# Mutating a minibinder against a RidA family protein

Target, a RidA family protein from Alphaproteobacteria: MLKSITASDILAPFSAYSHGVVVPENSRLLFCSGQLGIAPDGMVPEGCAAQARLCFANIEAVLREAGMSLSNIVRINAFVTAREHLAPYMDVRNALFPAPYPASTLMIVSGFSRPEFVVEVEAVAAGPA

Starting minibinder, 75 residues: DDVFPDDADEVARRVRREYERDYGDDDDDDITVKVFPERATNGKRFYMVIIFDDGRPYWYIVKQDGEIINLSYKN

Folding the sequences together gives this model.
Amino acid sequence: MLKSITASDILAPFSAYSHGVVVPENSRLLFCSGQLGIAPDGMVPEGCAAQARLCFANIEAVLREAGMSLSNIVRINAFVTAREHLAPYMDVRNALFPAPYPASTLMIVSGFSRPEFVVEVEAVAAGPA
Amino acid sequence: DDVFPDDADEVARRVRREYERDYGDDDDDDITVKVFPERATNGKRFYMVIIFDDGRPYWYIVKQDGEIINLSYKN
Repeated sequence: MLKSITASDILAPFSAYSHGVVVPENSRLLFCSGQLGIAPDGMVPEGCAAQARLCFANIEAVLREAGMSLSNIVRINAFVTAREHLAPYMDVRNALFPAPYPASTLMIVSGFSRPEFVVEVEAVAAGPA
Repeated sequence: DDVFPDDADEVARRVRREYERDYGDDDDDDITVKVFPERATNGKRFYMVIIFDDGRPYWYIVKQDGEIINLSYKN
């Protein structure tokens, strides 16, 4: 289905990500809007790991509406507000995605719309037409 | 009635039962339940619970009043 690519002549992935992912011809694509760590009732957890879990739960809800699952994710872009959040975020991601891994970008940004948010995650997914 | 337990094993048992109610038929796959005690920014406690069934996650919140919310299931 999806084909993960690892280039042998550059630094090997040092975490749970692939260098690239090839999407099959005639796939339908889903571009998930970025999700913040907020529950449907408006509850926001204090910590990055808990917020990241909600980001992925929210992404999965979007995937489900398209008849997809986390296994359809091609790439993840994630944004945290401080270096101290990198490891908690990655622990959550790594627990959810077995090999072969999605492509991944993780950046530190200055913040989000509300100061209590410390992580945002967006995803691109692909599945059969 | 479900007073919020101060015991992660009890939380896991309650959510597993809710999972079986939501999705459960006869299923012989291994199930792993992860329970995360958390605090919301408004000071309220809750648990986030993930059930992994054959590697697939199912997401729940257990609120301070004992209410179990299925984040994966459409109401």

The site on the target combined helical residues, including A50, R53, L54, F56, A57, E60, R64 and L96, with loop residues, including P40, D41, M43 to E46, L70 and E116. The binder met it mainly through three strands and nearby loops.

All structures and binding outcomes described here were computed, not measured. Each mutant was made from, and compared with, the best design so far, called the template.

## F36D

F36D was predicted to bind more weakly. On the binder's first strand, F36 had packed against target R53. The aspartate kept that contact and added a salt bridge, but binder K34 now lay close to the arginine. Repulsion between those positive charges, or loss of the ring, may have outweighed the new pairing.

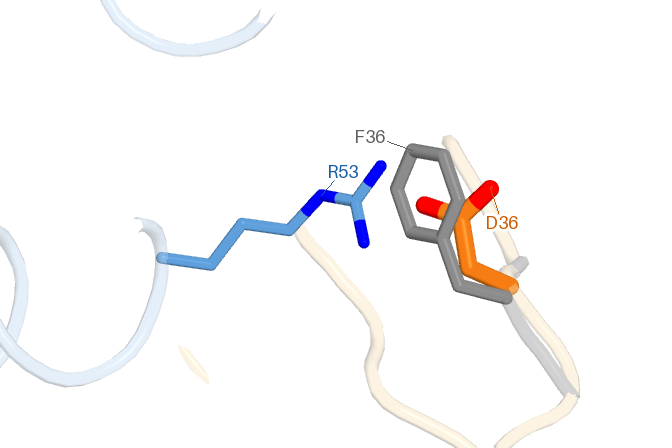
F36D beside target R53, with the old side chain in gray, the new one in orange and target residues in blue. Dashes in these pictures mark polar contacts in a single prediction; the text follows the consensus of the predictions, so the two can differ.

## L71E

L71E gave a large predicted loss. The leucine, in a binder loop, had rested on target P40, and the glutamate did too. Proline offers no charge to pair with, so the cost probably came from placing a carboxylate against a nonpolar surface.

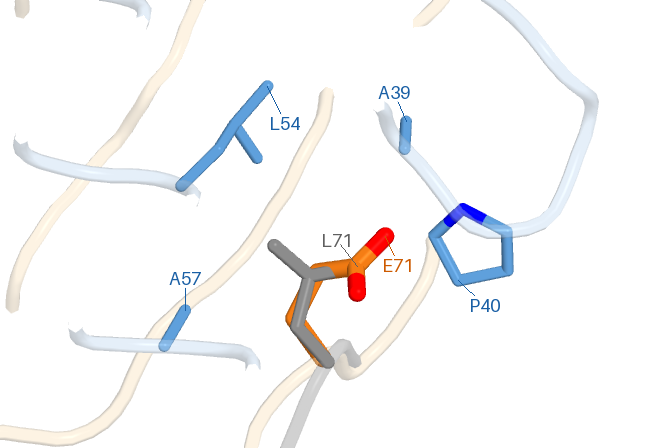
L71E with target A39, P40, L54 and A57.

## W59F

W59F was predicted to bind more tightly and became the template. On the third strand, tryptophan had packed against target R53, F56, A57 and L96 and hydrogen-bonded to E60. Phenylalanine retained only F56, A57 and L96. The lost contacts do not explain a gain, though a smaller, wholly nonpolar ring may have fitted this hydrophobic patch more comfortably.

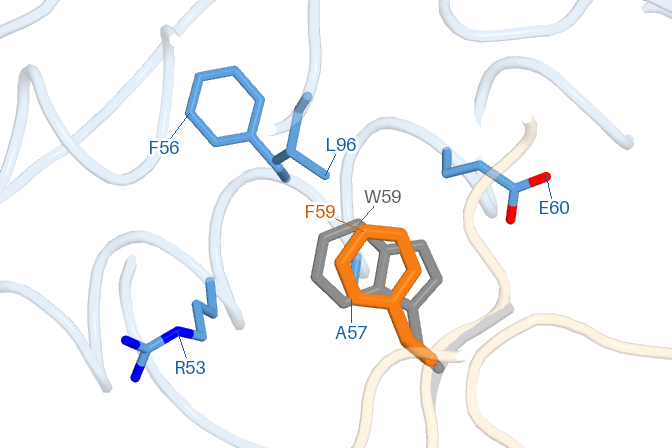
W59F with target R53, F56, A57, E60 and L96.

## F36H

F36H left predicted binding about the same. Histidine packed on target R53, as phenylalanine had, and also hydrogen-bonded to it. A flat ring seemed sufficient here, with no evident benefit from the extra bond.

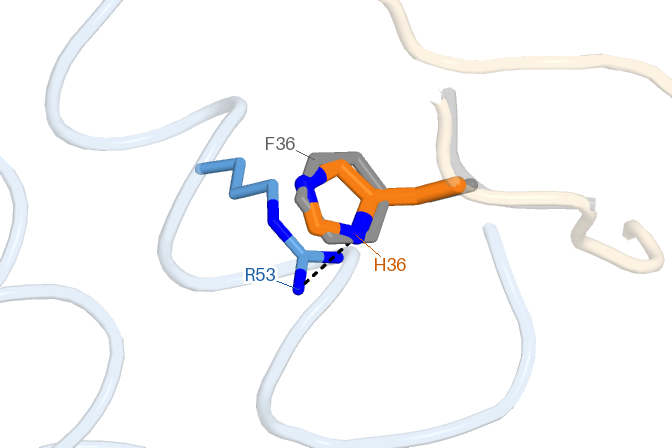
F36H beside target R53.

## Y73F

Y73F made little difference to predicted binding. This loop tyrosine had only grazed target R64, and phenylalanine made no lasting contact, suggesting that the hydroxyl contributed little.

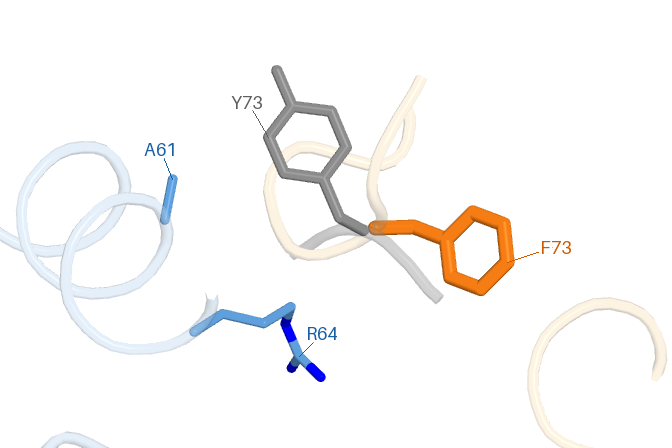
Y73F near target A61 and R64.

## E38D

Predicted binding held roughly steady with E38D. The shorter acid on the first strand still packed on target A50 and formed the salt bridge with R53, although binder M48 lost touch with A50. Either length of side chain could evidently reach the arginine.

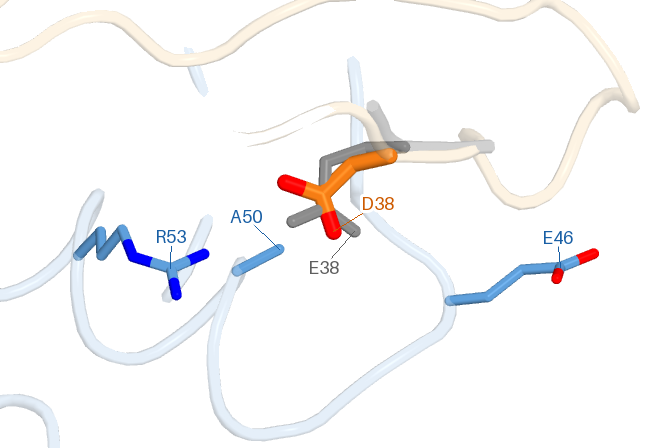
E38D with target E46, A50 and R53.

## F36Y

F36Y was predicted to bind about as well as the template. Tyrosine took over the packing on target R53. Like histidine, it preserved a ring, which can lie against arginine's flat guanidinium group.

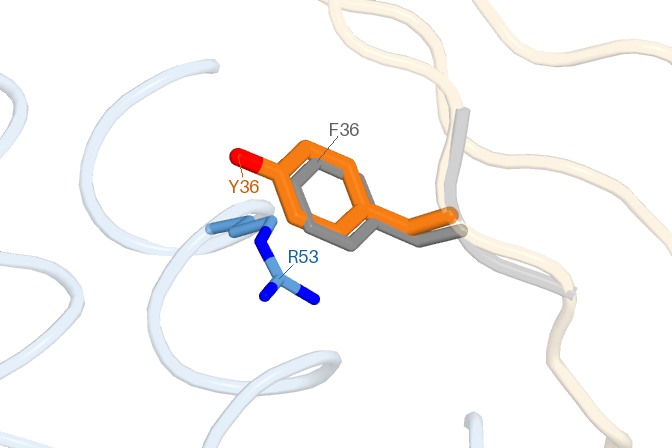
F36Y beside target R53.

## M48G

M48G produced no clear predicted change. From the second strand, methionine had packed against target A50, R53 and L54, whereas glycine made no steady contact. That packing was apparently dispensable, and the template kept M48.

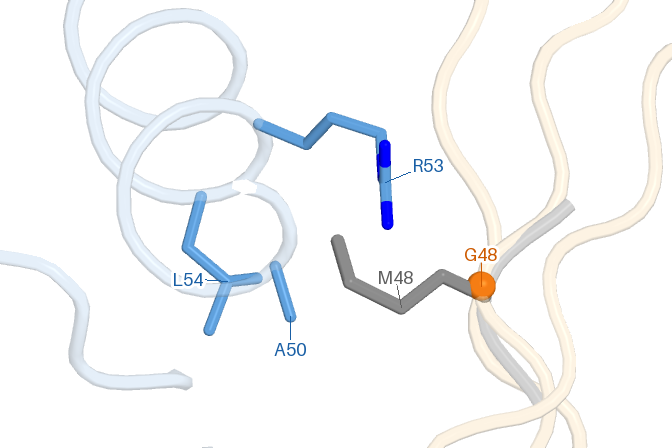
M48G with target A50, R53 and L54.

## A40V/I50L/R56N

A40V/I50L/R56N brought a predicted loss. Valine on the first strand added target V44 to alanine's contact with M43, and leucine on the second preserved isoleucine's packing on R53. Asparagine on the third gave up arginine's faint contacts with target E60 and S69. Binder R39 also stopped packing on target E46, and binder M48 on A50. No single mutation could be blamed.

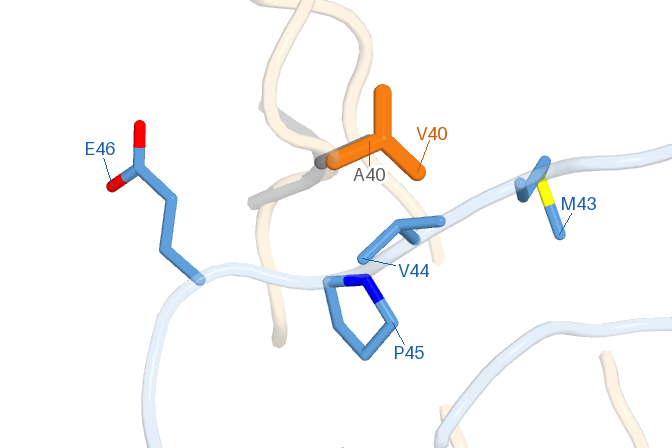
A40V with target M43, V44, P45 and E46.

## F36L/T41Y/I50S

F36L/T41Y/I50S was predicted to bind much more weakly. Leucine still touched target R53, but serine lost the contact I50 had made with it. In the binder loop, tyrosine kept the backbone pairing with target V44 while losing threonine's additional hydrogen bond to V44 and its packing on E46. Binder F59 also left target F56. Thinner packing in several places may have added up.

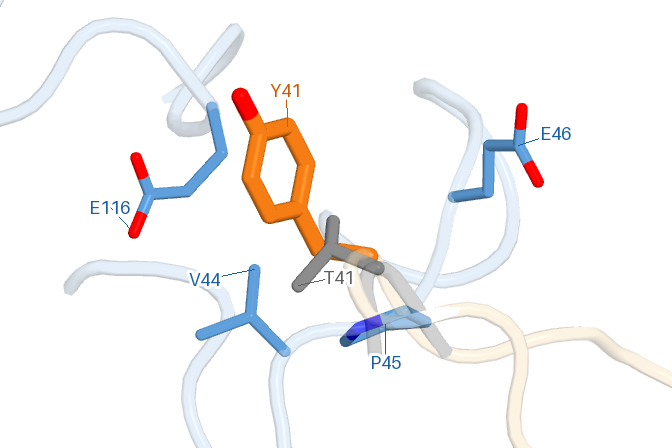
T41Y with target V44, P45, E46 and E116.

## M48Y

M48Y caused a large predicted loss. Tyrosine packed on target R53 and L54 and hydrogen-bonded to the R53 backbone, but lost methionine's contact with A50. Elsewhere, binder F59 left target F56, binder R56 approached the like-charged R64, and binder S72 gained a hydrogen bond to E60. Since glycine had been tolerated, the long, polar-tipped ring probably disturbed how the surrounding interface sat.

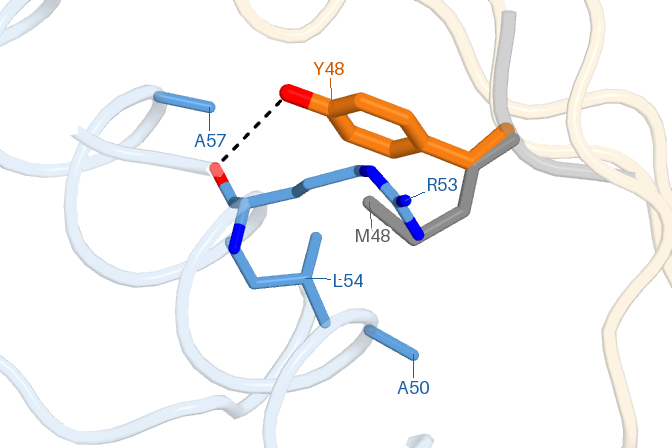
M48Y with target A50, R53, L54 and A57.

## F36Y/A40H/S72D

F36Y/A40H/S72D was predicted to bind more weakly. Tyrosine kept the packing on target R53 and had been neutral alone. Histidine reached V44 as well as M43, but binder F46 and I61 both lost M43, and binder M48 lost A50. The loop aspartate kept serine's backbone hydrogen bond to target R64 while bringing negative charge near E60. Crowding and repulsion were both plausible causes.

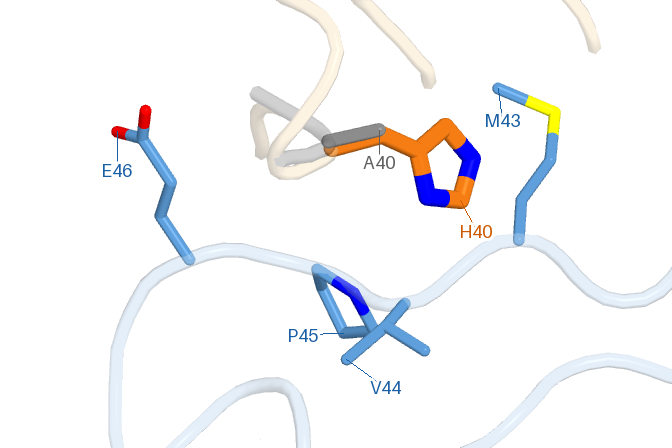
A40H with target M43, V44, P45 and E46.

## A40L/F52Q/F59Y

A large predicted loss followed A40L/F52Q/F59Y. Leucine stayed on target M43, which binder K63 now also touched. On the second strand, F52 had packed on target L96, but glutamine only brushed A95 and L96. Tyrosine at 59 kept A57 and lost F56 and L96. Reduced hydrophobic cover of L96 was a likely contributor, though the mutations were not separated.

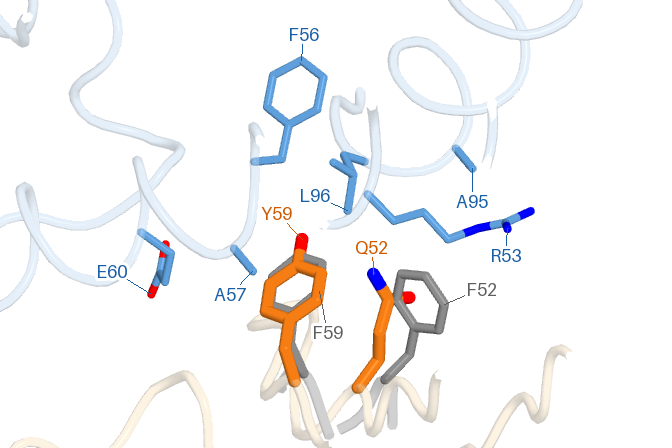
F59Y and F52Q with target R53, F56, A57, E60, A95 and L96.

## T41I/M48F/K63Y

T41I/M48F/K63Y yielded a predicted gain and became the template. Isoleucine lost threonine's additional hydrogen bond to target V44 but retained the backbone pairing and the packing on V44, E46 and E116. Phenylalanine held target R53 and L54, without A50.

On the third strand, tyrosine exchanged lysine's salt bridge with target D41 for a hydrogen bond, plus packing on D41 and M43. Such a ring can satisfy an acid while covering a nonpolar neighbor, though this mutant could not apportion credit. The gain came despite binder F59 losing target F56 and binder I61 losing M43.

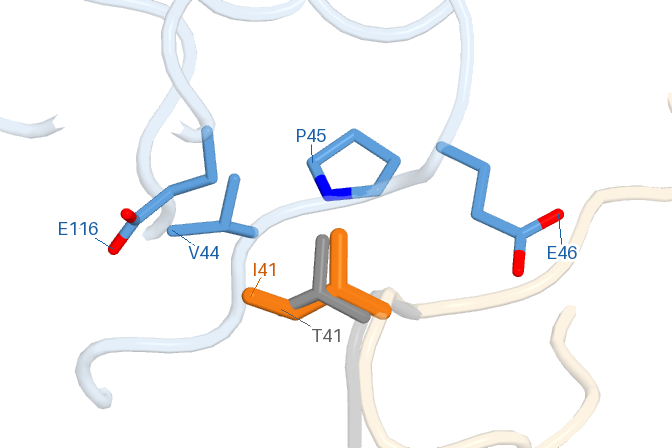
T41I with target V44, P45, E46 and E116.

## E18K/I41T/F48M

E18K/I41T/F48M was predicted to bind much like the new template. Position 18, on the binder's first helix, made no steady target contact with either side chain. Threonine regained its hydrogen bond to target V44 but missed E116, methionine recovered A50, and binder F59 traded E60 for F56. Reverting both positions at no clear cost pointed to K63Y as the source of the earlier gain, provided E18K was inert. The template retained I41 and F48.

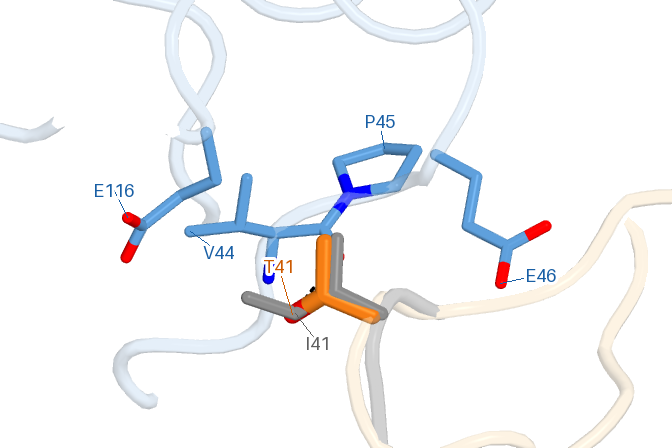
I41T with target V44, P45, E46 and E116.

## I69Y

I69Y was essentially neutral for predicted binding. On the fourth strand, isoleucine had scarcely reached target D41, and tyrosine made no steady contact, consistent with a peripheral position.

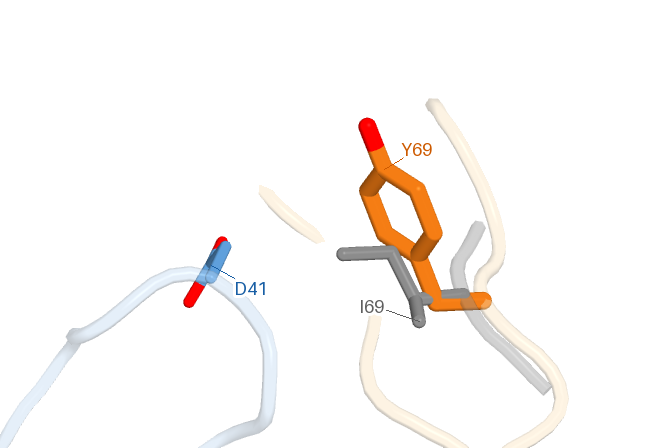
I69Y near target D41.

## R39P/F48M/I50W

R39P/F48M/I50W was predicted to bind more weakly. Tryptophan turned a marginal position into one that packed on target R53, V92, A95 and L96, while methionine added P45 and A50 to the contacts at 48. However, proline, which has no backbone NH, lost R39's backbone hydrogen bond and packing with target E46. Binder I41 also lost its backbone bond to V44, and binder E38 and A40 left A50 and M43. Disruption of this backbone pairing may have outweighed the added packing.

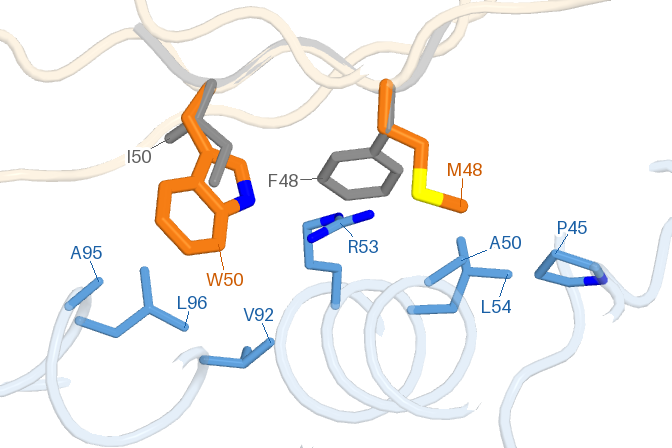
F48M and I50W with target P45, A50, R53, L54, V92, A95 and L96.

## P57L/I69L/K74E

P57L/I69L/K74E gave a large predicted loss, and the complex could not be modelled with confidence. In the template, P57 on the third strand had packed on target L70 and L96, I69 had grazed D41, and K74 in a loop had made no steady contact. Losing the proline was a natural suspect, but there were no reliable new contacts to test that idea.

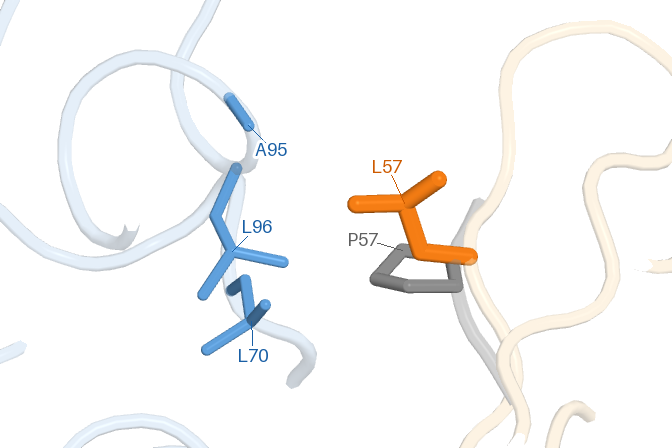
P57L with target L70, A95 and L96.

## F48W/I50V/F59V

F48W/I50V/F59V was predicted to bind far more weakly. Tryptophan kept the contacts with target R53 and L54, but valine at 50 lost its slight ones, and valine at 59 lost A57, E60 and L96. Binder F36, E38 and F52 also came away from target R53, A50 and L96, respectively, while binder E67 approached the like-charged D41. More bulk at 48 and less at 59 may have shifted the binder.

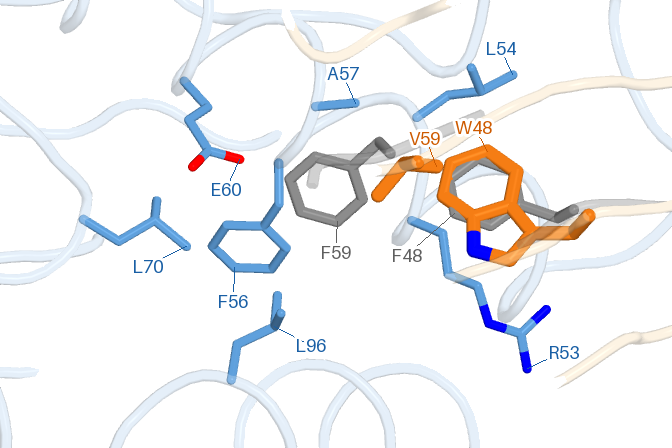
F48W and F59V with target R53, L54, F56, A57, E60, L70 and L96.

## The resulting design

The best design carried T41I/M48F/W59F/K63Y. It was predicted to bind more tightly than the starting design, with a confidently modelled interface.

Its sequence: DDVFPDDADEVARRVRREYERDYGDDDDDDITVKVFPERAINGKRFYFVIIFDDGRPYFYIVYQDGEIINLSYKN

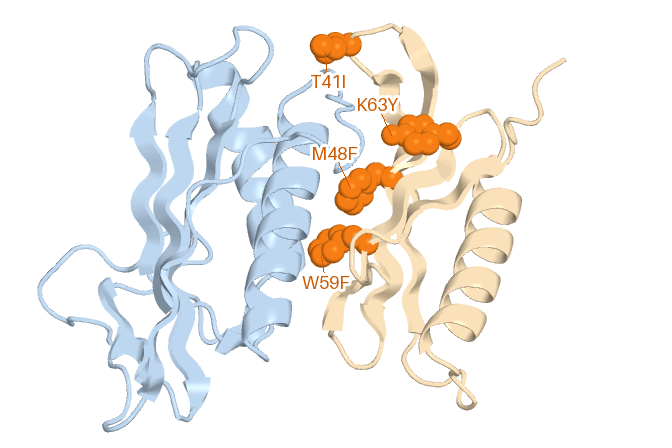
The final complex, with the target in pale blue, the binder in pale orange and side chains that differ from the start as orange spheres.

## What this target wants from a binder

The predictions favor nonpolar cover for the target's hydrophobic surfaces. Binder F52, P57 and F59 lay against target L96, and phenylalanine suited position 59 better than tryptophan. Binder L71 covered target P40, where glutamate was very costly.

Along the target loop, the predictions favor preserving the backbone pairing of binder positions 39 and 41 with E46 and V44, with threonine or isoleucine at 41. Binder A40 and F46 packed on target M43, and every mutant that enlarged position 40 lost ground, though always alongside other mutations. Tyrosine at 63, touching both D41 and M43, was the likeliest source of the second gain.

Around target R53, the models favor a ring at binder position 36 and accept either acid at 38. Position 48 tolerated glycine, methionine or phenylalanine, but tyrosine there is best avoided. Weaker evidence, from combined mutations, argues against proline at 39, tryptophan at 48, an acid at 72, and replacing F52, P57 or F59. New hydrogen bonds or salt bridges alone did not ensure a predicted gain, so each is best judged together with what changes around it.